# Changing a minibinder against a bacterial DUF4258 protein

The target is a bacterial DUF4258 domain-containing protein.

Target sequence: MAFKMDDIKEALKKDKIKWSGHILTRMQQRGIKIKDIINCLSNGEIIEYYEDDYPYPSCLILGDTVDNKSIHVVCALEEDNIWMITAYYPSKSEWLDDLKTRRR

Starting binder: MFEFYKKEAEEFLEKFEEDPENAVERVKKKMRRRGFSEHDEDVLLDAIVFAFMMLARSKGLSEEVVEEAAKIILKILRR

Co-folded model of the target and the binder:
């Protein structure tokens, strides 16, 4: 069964968000703070779902930073843990103006 | 997302143990050949590192060892 935004919000409430040293460093390089991720997870929406991702199903979430900038977050569900895979500011070269639809 | 690069992740792990700097450069080179932008290469590398960490954990490597290897990758990427 595909995981939902509610599963992510529940993991957030239970402090089950998992971070690697790698992703924390990459966020710093991109000017993305932990509070921006928390805001995105609290109020965002899943816009793509990768059910067959290895090793765990993952999804792409569109949400906002605390400064109201649009941000993409990719995370994976491992049991009740949510692992942060990546976070970035989406490019208009790859996404339409809604930042939910890929340019083809 | 990562299903497109499972083979690359497995090759990355093998080459990373032999030559970490070369392994990272090989992934970047493959991304450029496929026409990915620098932004897309950067994001896809994060997904590959994640798969590396999970695969290494499944083989019994400690979190300390896995995180140390990731530090080497990050150092190369920050240049």
């Amino acid at each position: 069964m595909a995981f939902k935004m509610d599963d992510i919000k529940e993991a957030l409430k239970k402090d089950k968000i998992k971070w690697s040293g790698h992703i924390l460093t990459r966020m710093q390089q991109r000017g993305i703070k932990i509070k921006d991720i928390i805001n995105c997870l609290s109020n965002g929406e899943i816009i793509e779902y990768y059910e067959d991702d290895y090793p765990y199903p993952s999804c792409l979430i569109l949400g906002d930073t605390v400064d109201n900038k649009s941000i993409h977050v990719v995370c994976a569900l491992e049991e009740d843990n949510i692992w942060m895979i990546t976070a970035y500011y989406p490019s208009k070269s790859e996404w339409l103006d809604d930042l939910k639809t890929r340019r083809r | 997302m990562f299903e497109f690069y499972k083979k690359e992740a497995e090759e990355f792990l093998e080459k990373f143990e032999e030559d970490p700097e070369n392994a990272v450069e090989r992934v970047k080179k493959k991304m450029r050949r496929r026409g990915f932008s620098e932004h897309d290469e950067d994001v896809l590398l994060d997904a590959i590192v994640f798969a590396f960490m999970m695969l290494a954990r499944s083989k019994g490597l400690s979190e300390e060892v896995v995180e140390e290897a990731a530090k080497i990758i990050l150092k190369i990427l920050r240049r």

All structures and effects on binding described here were computed, not measured in an experiment.

Design 1. V43I/A51K outperformed the starting binder in silico. Both changes lay in the binder's third helix. I43 rested against target Y88, as valine had. A51 had only packed against target Y54, whereas lysine also hydrogen-bonded to that residue's backbone and formed a salt bridge with target D53. These polar contacts make lysine the likelier contributor, though neither change was tested alone. Both were carried forward as the running best.

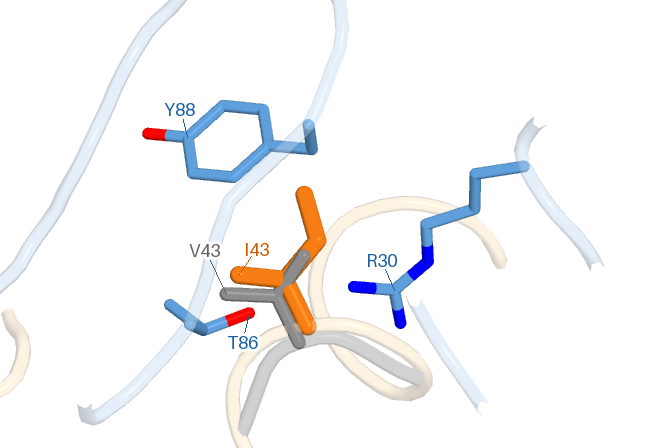
V43I near target R30, T86 and Y88, with the old side chain gray, the new one orange and target residues blue. Throughout, dashed lines are the polar contacts of just the one model drawn; some don't hold up in repeat predictions, and the text doesn't count them.

Design 2. E3K/D46Y ranked far worse than the running best. E3, in the first helix, had lain against target Y50 and close to the like charge of target D52. D46, in the third, had hydrogen-bonded to target H22 and T86 and formed salt bridges with R26 and R30. Tyrosine has no negative charge to offer those arginines, but the complex could not be modelled reliably, so the new contacts are unknown.

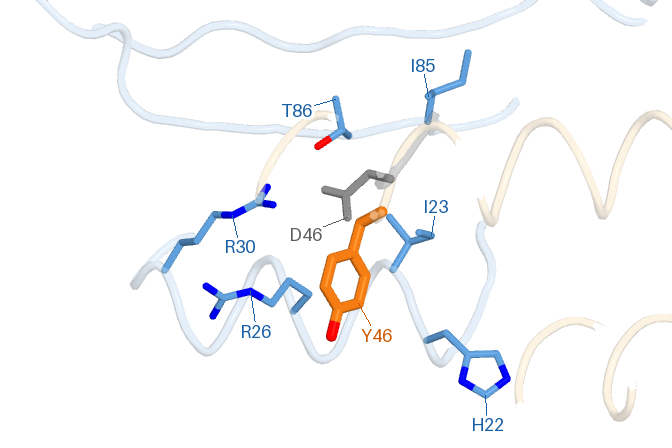
D46Y with target H22, R26, R30 and T86.

Design 3. E3K/D46L also underperformed badly in silico, again without a trustworthy pose. Leucine is closer to aspartate in size, but its side chain can form neither hydrogen bonds nor salt bridges. Losing the polar network around binder D46 could explain both results, although the shared E3K change could also have contributed.

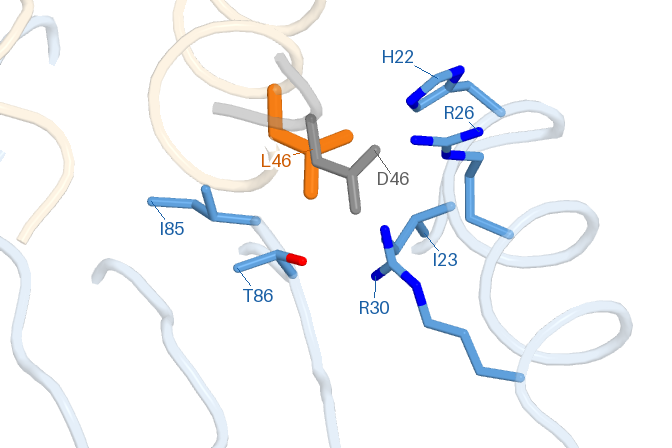
D46L, laid onto the earlier design's pose, with target H22, R26, R30 and T86.

Design 4. F4H/E67W ranked about level with the running best. Binder F4 had made backbone hydrogen bonds with target D53 and Y54, while histidine only grazed D53. In the fourth helix, tryptophan settled against target G21, which E67 had just brushed. A small loss and a small gain may have cancelled, and neither change was kept.

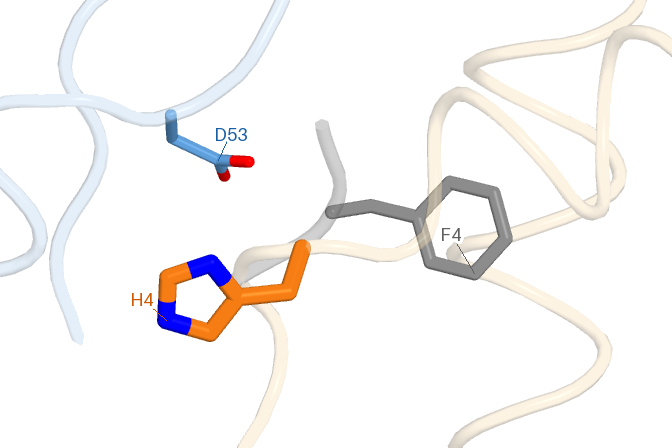
F4H beside target D53.

Design 5. R57W/S58Q was predicted to impair binding. In the third helix, R57 had lightly touched target W83, and tryptophan found no lasting partner. Glutamine only skimmed target Y54, P55 and Y56, little advance on serine's faint contact with Y54. The added bulk apparently bought nothing, and binder F4 lost its hydrogen bond to target D53.

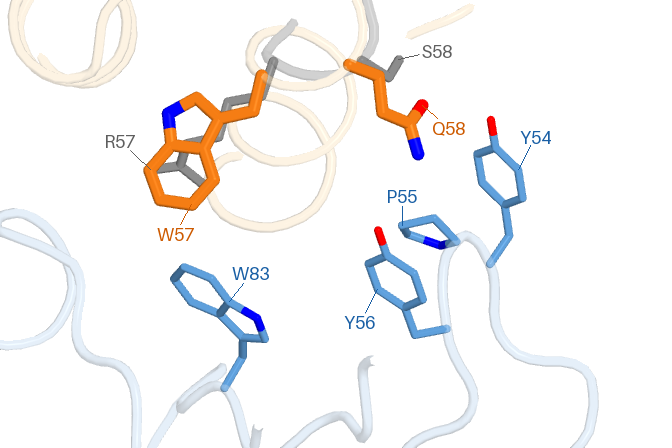
R57W/S58Q with target Y54, P55, Y56 and W83.

Design 6. K6W ranked worse. In the first helix, lysine had packed against target Y54, while tryptophan lay against target Y50, D53, V74 and I85. That broader contact came at a price: binder F4 lost its hydrogen bond to target D53, and binder D42 its salt bridge to target R30. Giving up a positive charge near the acidic D53 may also have hurt.

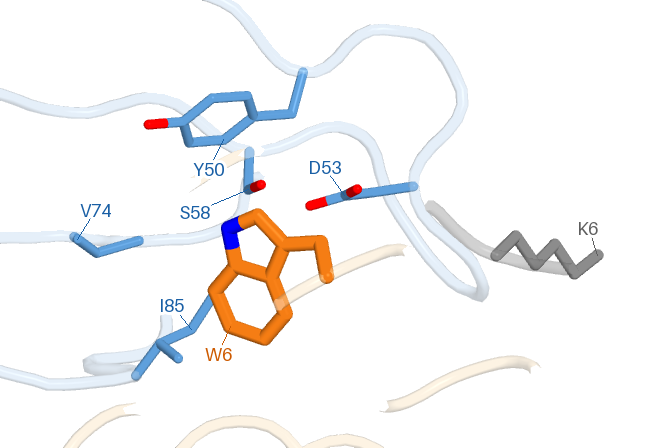
K6W with target Y50, D53, V74 and I85, the old binder laid onto the new pose.

Design 7. K6R/D40A was predicted to improve binding. Arginine traded lysine's contact with target Y54 for packing against target Y50 and D53, plus a salt bridge to D53. In the third helix, alanine removed a negative charge that had sat next to target E94. Binder F2 also gained backbone hydrogen bonds to target E48 and Y50, and binder M1 settled against E48. Better charge matching is a plausible explanation, though the credit cannot be divided. This became the running best.

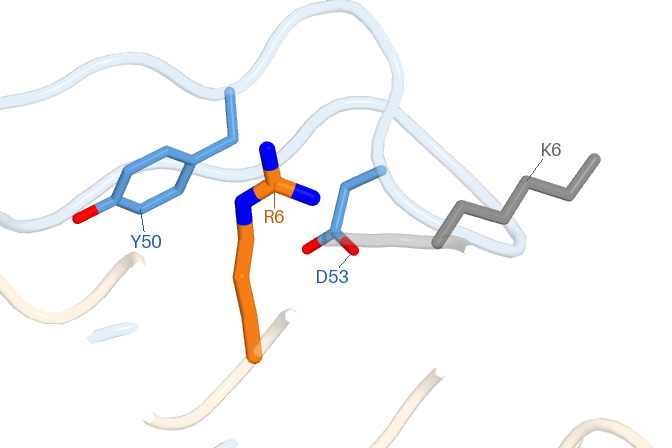
K6R with target Y50 and D53, the old binder laid onto the new pose.

Design 8. With F50W/S58W, the design ranked far worse. In the third helix, W50 kept phenylalanine's contacts with target P55, W83 and I85 and added A76. W58 pressed against target Y54, P55 and Y56, where serine had hardly reached. Yet binder M1 and F2 lost the contacts they had just gained. The large rings may have shifted how the binder sat.

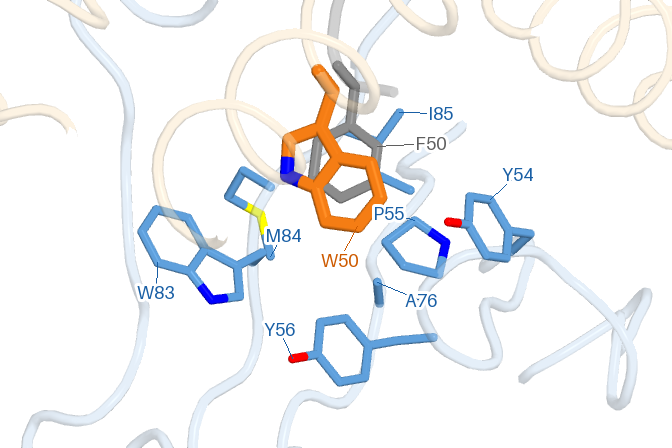
F50W among target P55, A76, W83 and I85.

Design 9. F2E/E3K underperformed in silico. Binder F2 had packed against target Y50, V74 and T86, and both original residues had made backbone hydrogen bonds to target Y50. Neither replacement held a stable contact, and glutamate would be a poor match for that largely nonpolar patch. E3K was compatible with a modelled complex here, hinting that replacing D46 was the larger problem in designs 2 and 3.

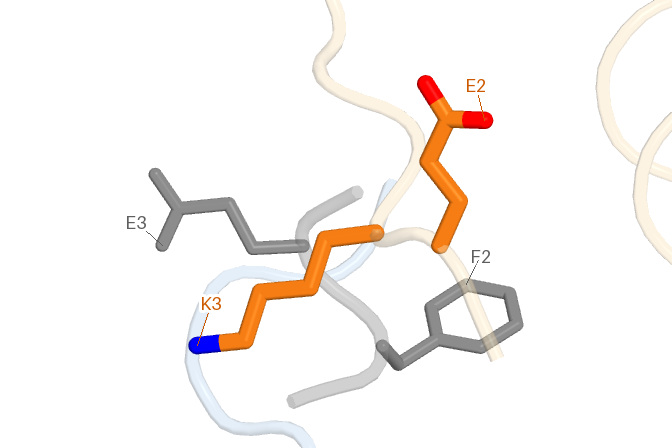
F2E/E3K, the old binder laid onto the new pose, with no target residue close enough to draw.

Design 10. A40G/E67D was predicted to impair binding severely. In the running best, binder E67 hydrogen-bonded to the backbone of target G21, and the shorter aspartate made no lasting contact. Glycine lost alanine's slight touch on target E94 and, being flexible, may have destabilized the third helix. Either change could have been responsible.

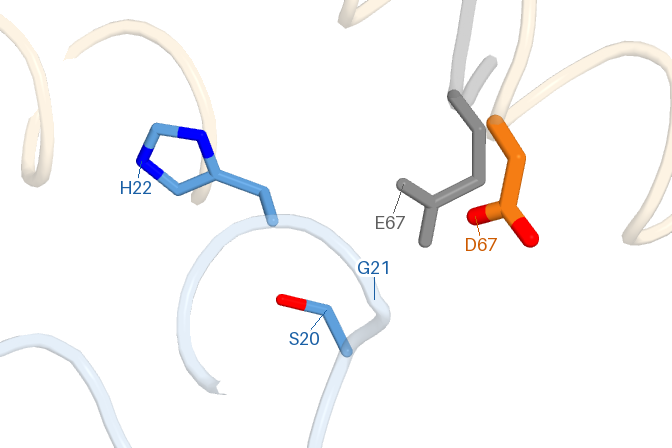
E67D near target S20, G21 and H22.

Design 11. F50Y, on its own, outperformed the running best in silico. Tyrosine still packed against target P55 and I85 but no longer against W83, and its hydroxyl made no evident hydrogen bond to the target. The contacts do not explain the gain. The change was carried forward into the new running best.

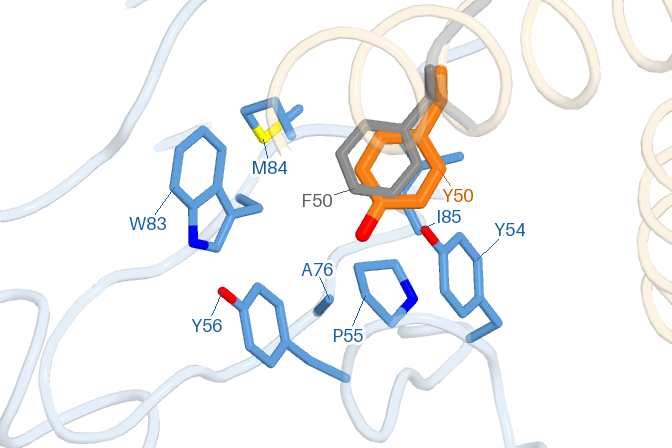
F50Y among target P55, W83 and I85.

Design 12. A47K ranked worse. In the third helix, alanine had only just reached target I85, and lysine packed against it without finding a salt bridge. Binder M1 and F2 lost their hold on target E48, and F2 also left V74. A long, charged side chain seems poorly suited to this nonpolar spot.

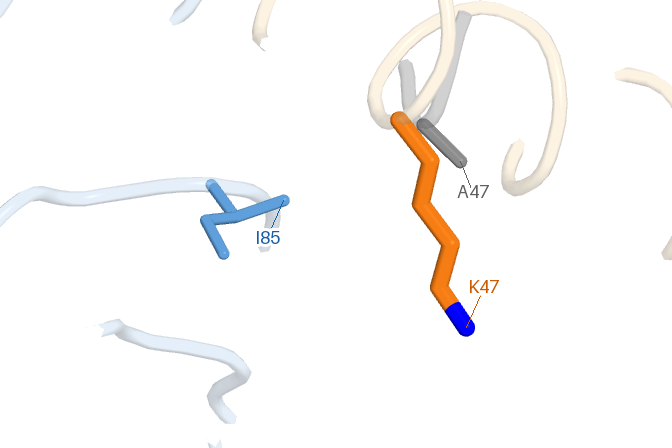
A47K beside target I85.

Design 13. H39E/R79Q underperformed by a wide margin in silico. Binder H39, in the third helix, had nestled against target Y88, P90, S91 and E94, hydrogen-bonding to W95 and the backbone of S91. Glutamate retained only a hydrogen bond to S91, and its charge may have been repelled by E94. Neither residue at the binder's last position engaged the target, which points suspicion toward H39E.

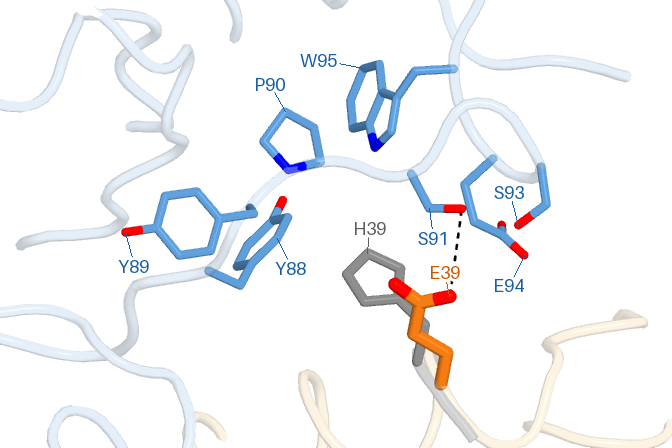
H39E with target Y88, P90, S91, E94 and W95.

Design 14. Y50V ranked far worse. Valine at this binder position still touched target I85 but no longer reached P55. As a single change, it suggests that the site needs the reach of an aromatic ring such as phenylalanine's or tyrosine's. Valine's branching also tends to suit helices less well.

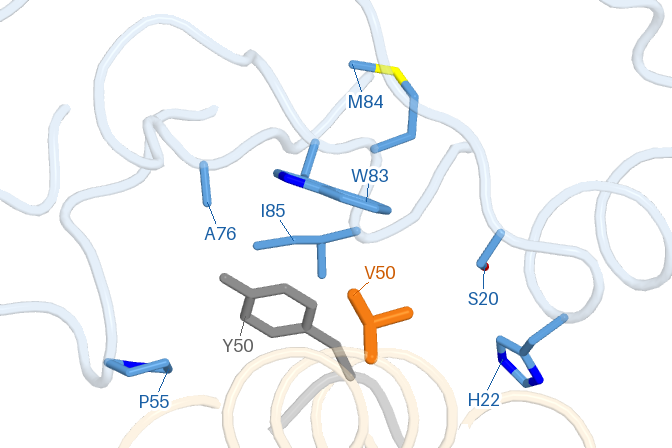
Y50V among target P55, W83 and I85.

Design 15. For D42R/A47S, the prediction was impaired binding. Binder D42, in the third helix, had formed a salt bridge with target R26. Arginine lost it and merely grazed target R30, another positive residue. Serine, like alanine, hardly touched target I85. The charge reversal is the more obvious suspect, though it was not isolated.

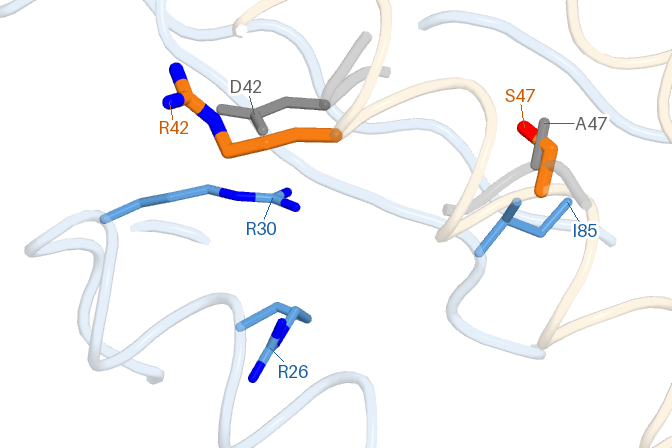
D42R/A47S with target R26, R30 and I85.

Design 16. H39E/A70S ranked far worse as well. This time glutamate only brushed target S91, losing histidine's packing and hydrogen bonds. Position 70, in the binder's fourth helix, had no stable target contact before or after. A second large drop with a different partner change strengthened the case that H39 mattered.

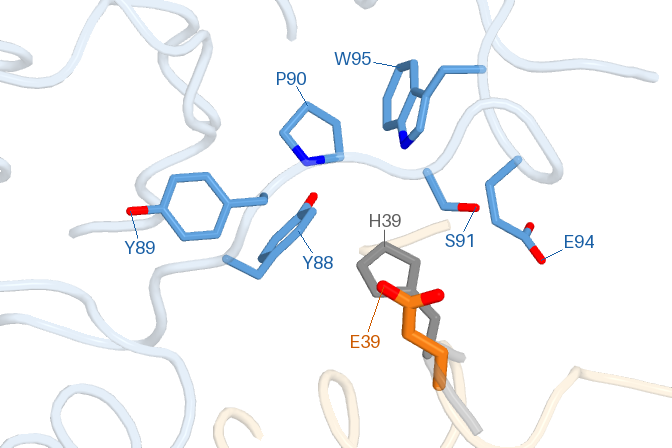
H39E with target Y88, P90, S91, E94 and W95.

Design 17. Y5F was predicted to impair binding. In the first helix, Y5 had hydrogen-bonded to target E94 and R102 and packed against R102. Phenylalanine held none of these contacts, and the neighboring binder F4 also left R102. Since only a hydroxyl was removed, that group probably held the ring in place.

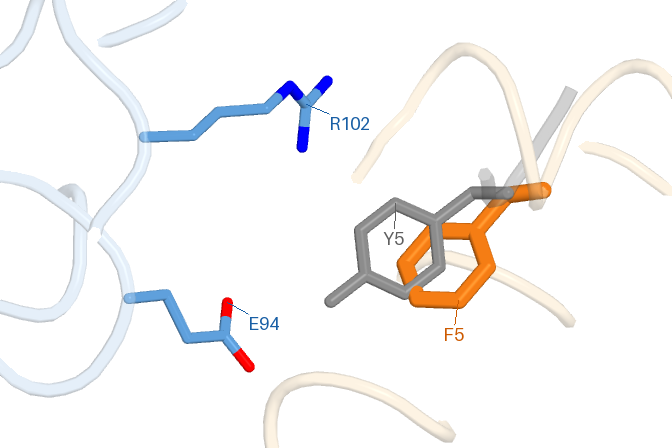
Y5F near target E94 and R102.

Design 18. S58M/K71M underperformed heavily in silico. Methionine at 58 packed against target P55, where serine had only skimmed Y54. Position 71, in the fourth helix, had no lasting target contact either way. As in many lower-ranked designs, binder M1 and F2 lost their contacts with target E48. The local contacts do not explain so large a drop, though every design that enlarged binder S58 ranked worse, always alongside another change.

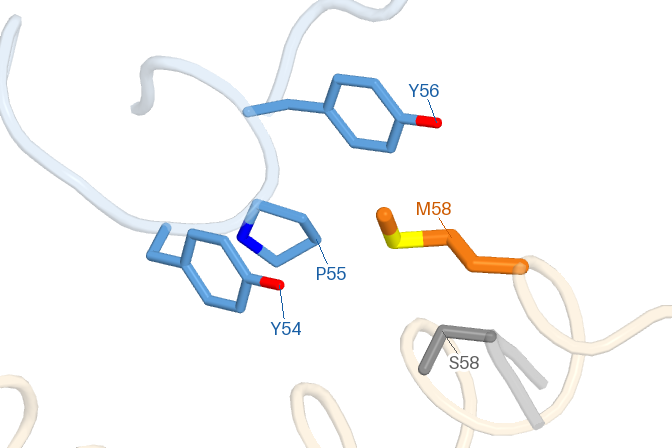
S58M near target Y54, P55 and Y56.

The overall best was design 11, which carried K6R/D40A/V43I/F50Y/A51K and ranked far better than the starting binder.

Final binder: MFEFYRKEAEEFLEKFEEDPENAVERVKKKMRRRGFSEHAEDILLDAIVYKFMMLARSKGLSEEVVEEAAKIILKILRR

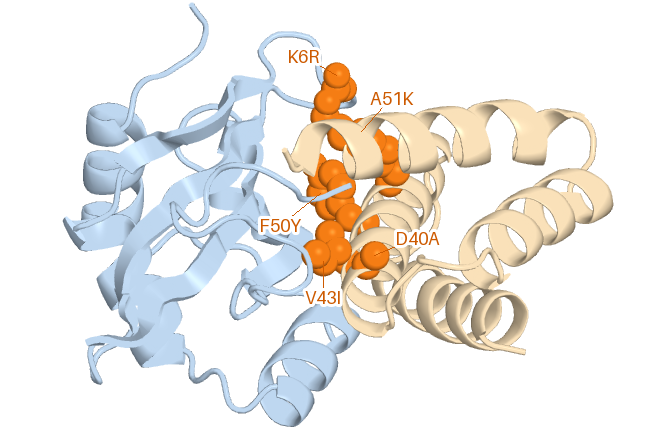
The whole final complex, with the target pale blue, the binder pale orange and side chains that differ from the start as orange spheres.

The predictions favor a binder whose third helix matches the target's charges: aspartates at 42 and 46 facing target R26 and R30, lysine at 51 beside target D53, and a neutral alanine at 40 near target E94. They also favor histidine at 39 against the target's S91 loop, and an aromatic ring at 50, preferably tyrosine, over target P55 and I85.

In the binder's first helix, the models favor phenylalanine at 2 against target Y50 and V74, tyrosine at 5 bonding to target E94 and R102, and arginine at 6 pairing with target D53. In the fourth, glutamate at 67 reached the backbone of target G21, though a design with tryptophan there ranked about as well.

The predictions argue against removing the binder's acids at 42 and 46, placing an acid at 2 or 39, shrinking 50 to valine, or adding bulk at 47 and 58. Several of these preferences rest on paired changes, and the firmest evidence is for positions 5, 6, 47 and 50, which were changed alone. Extra packing often came with contacts lost elsewhere, while matched charges and well-placed hydrogen bonds tended to accompany better predicted binding.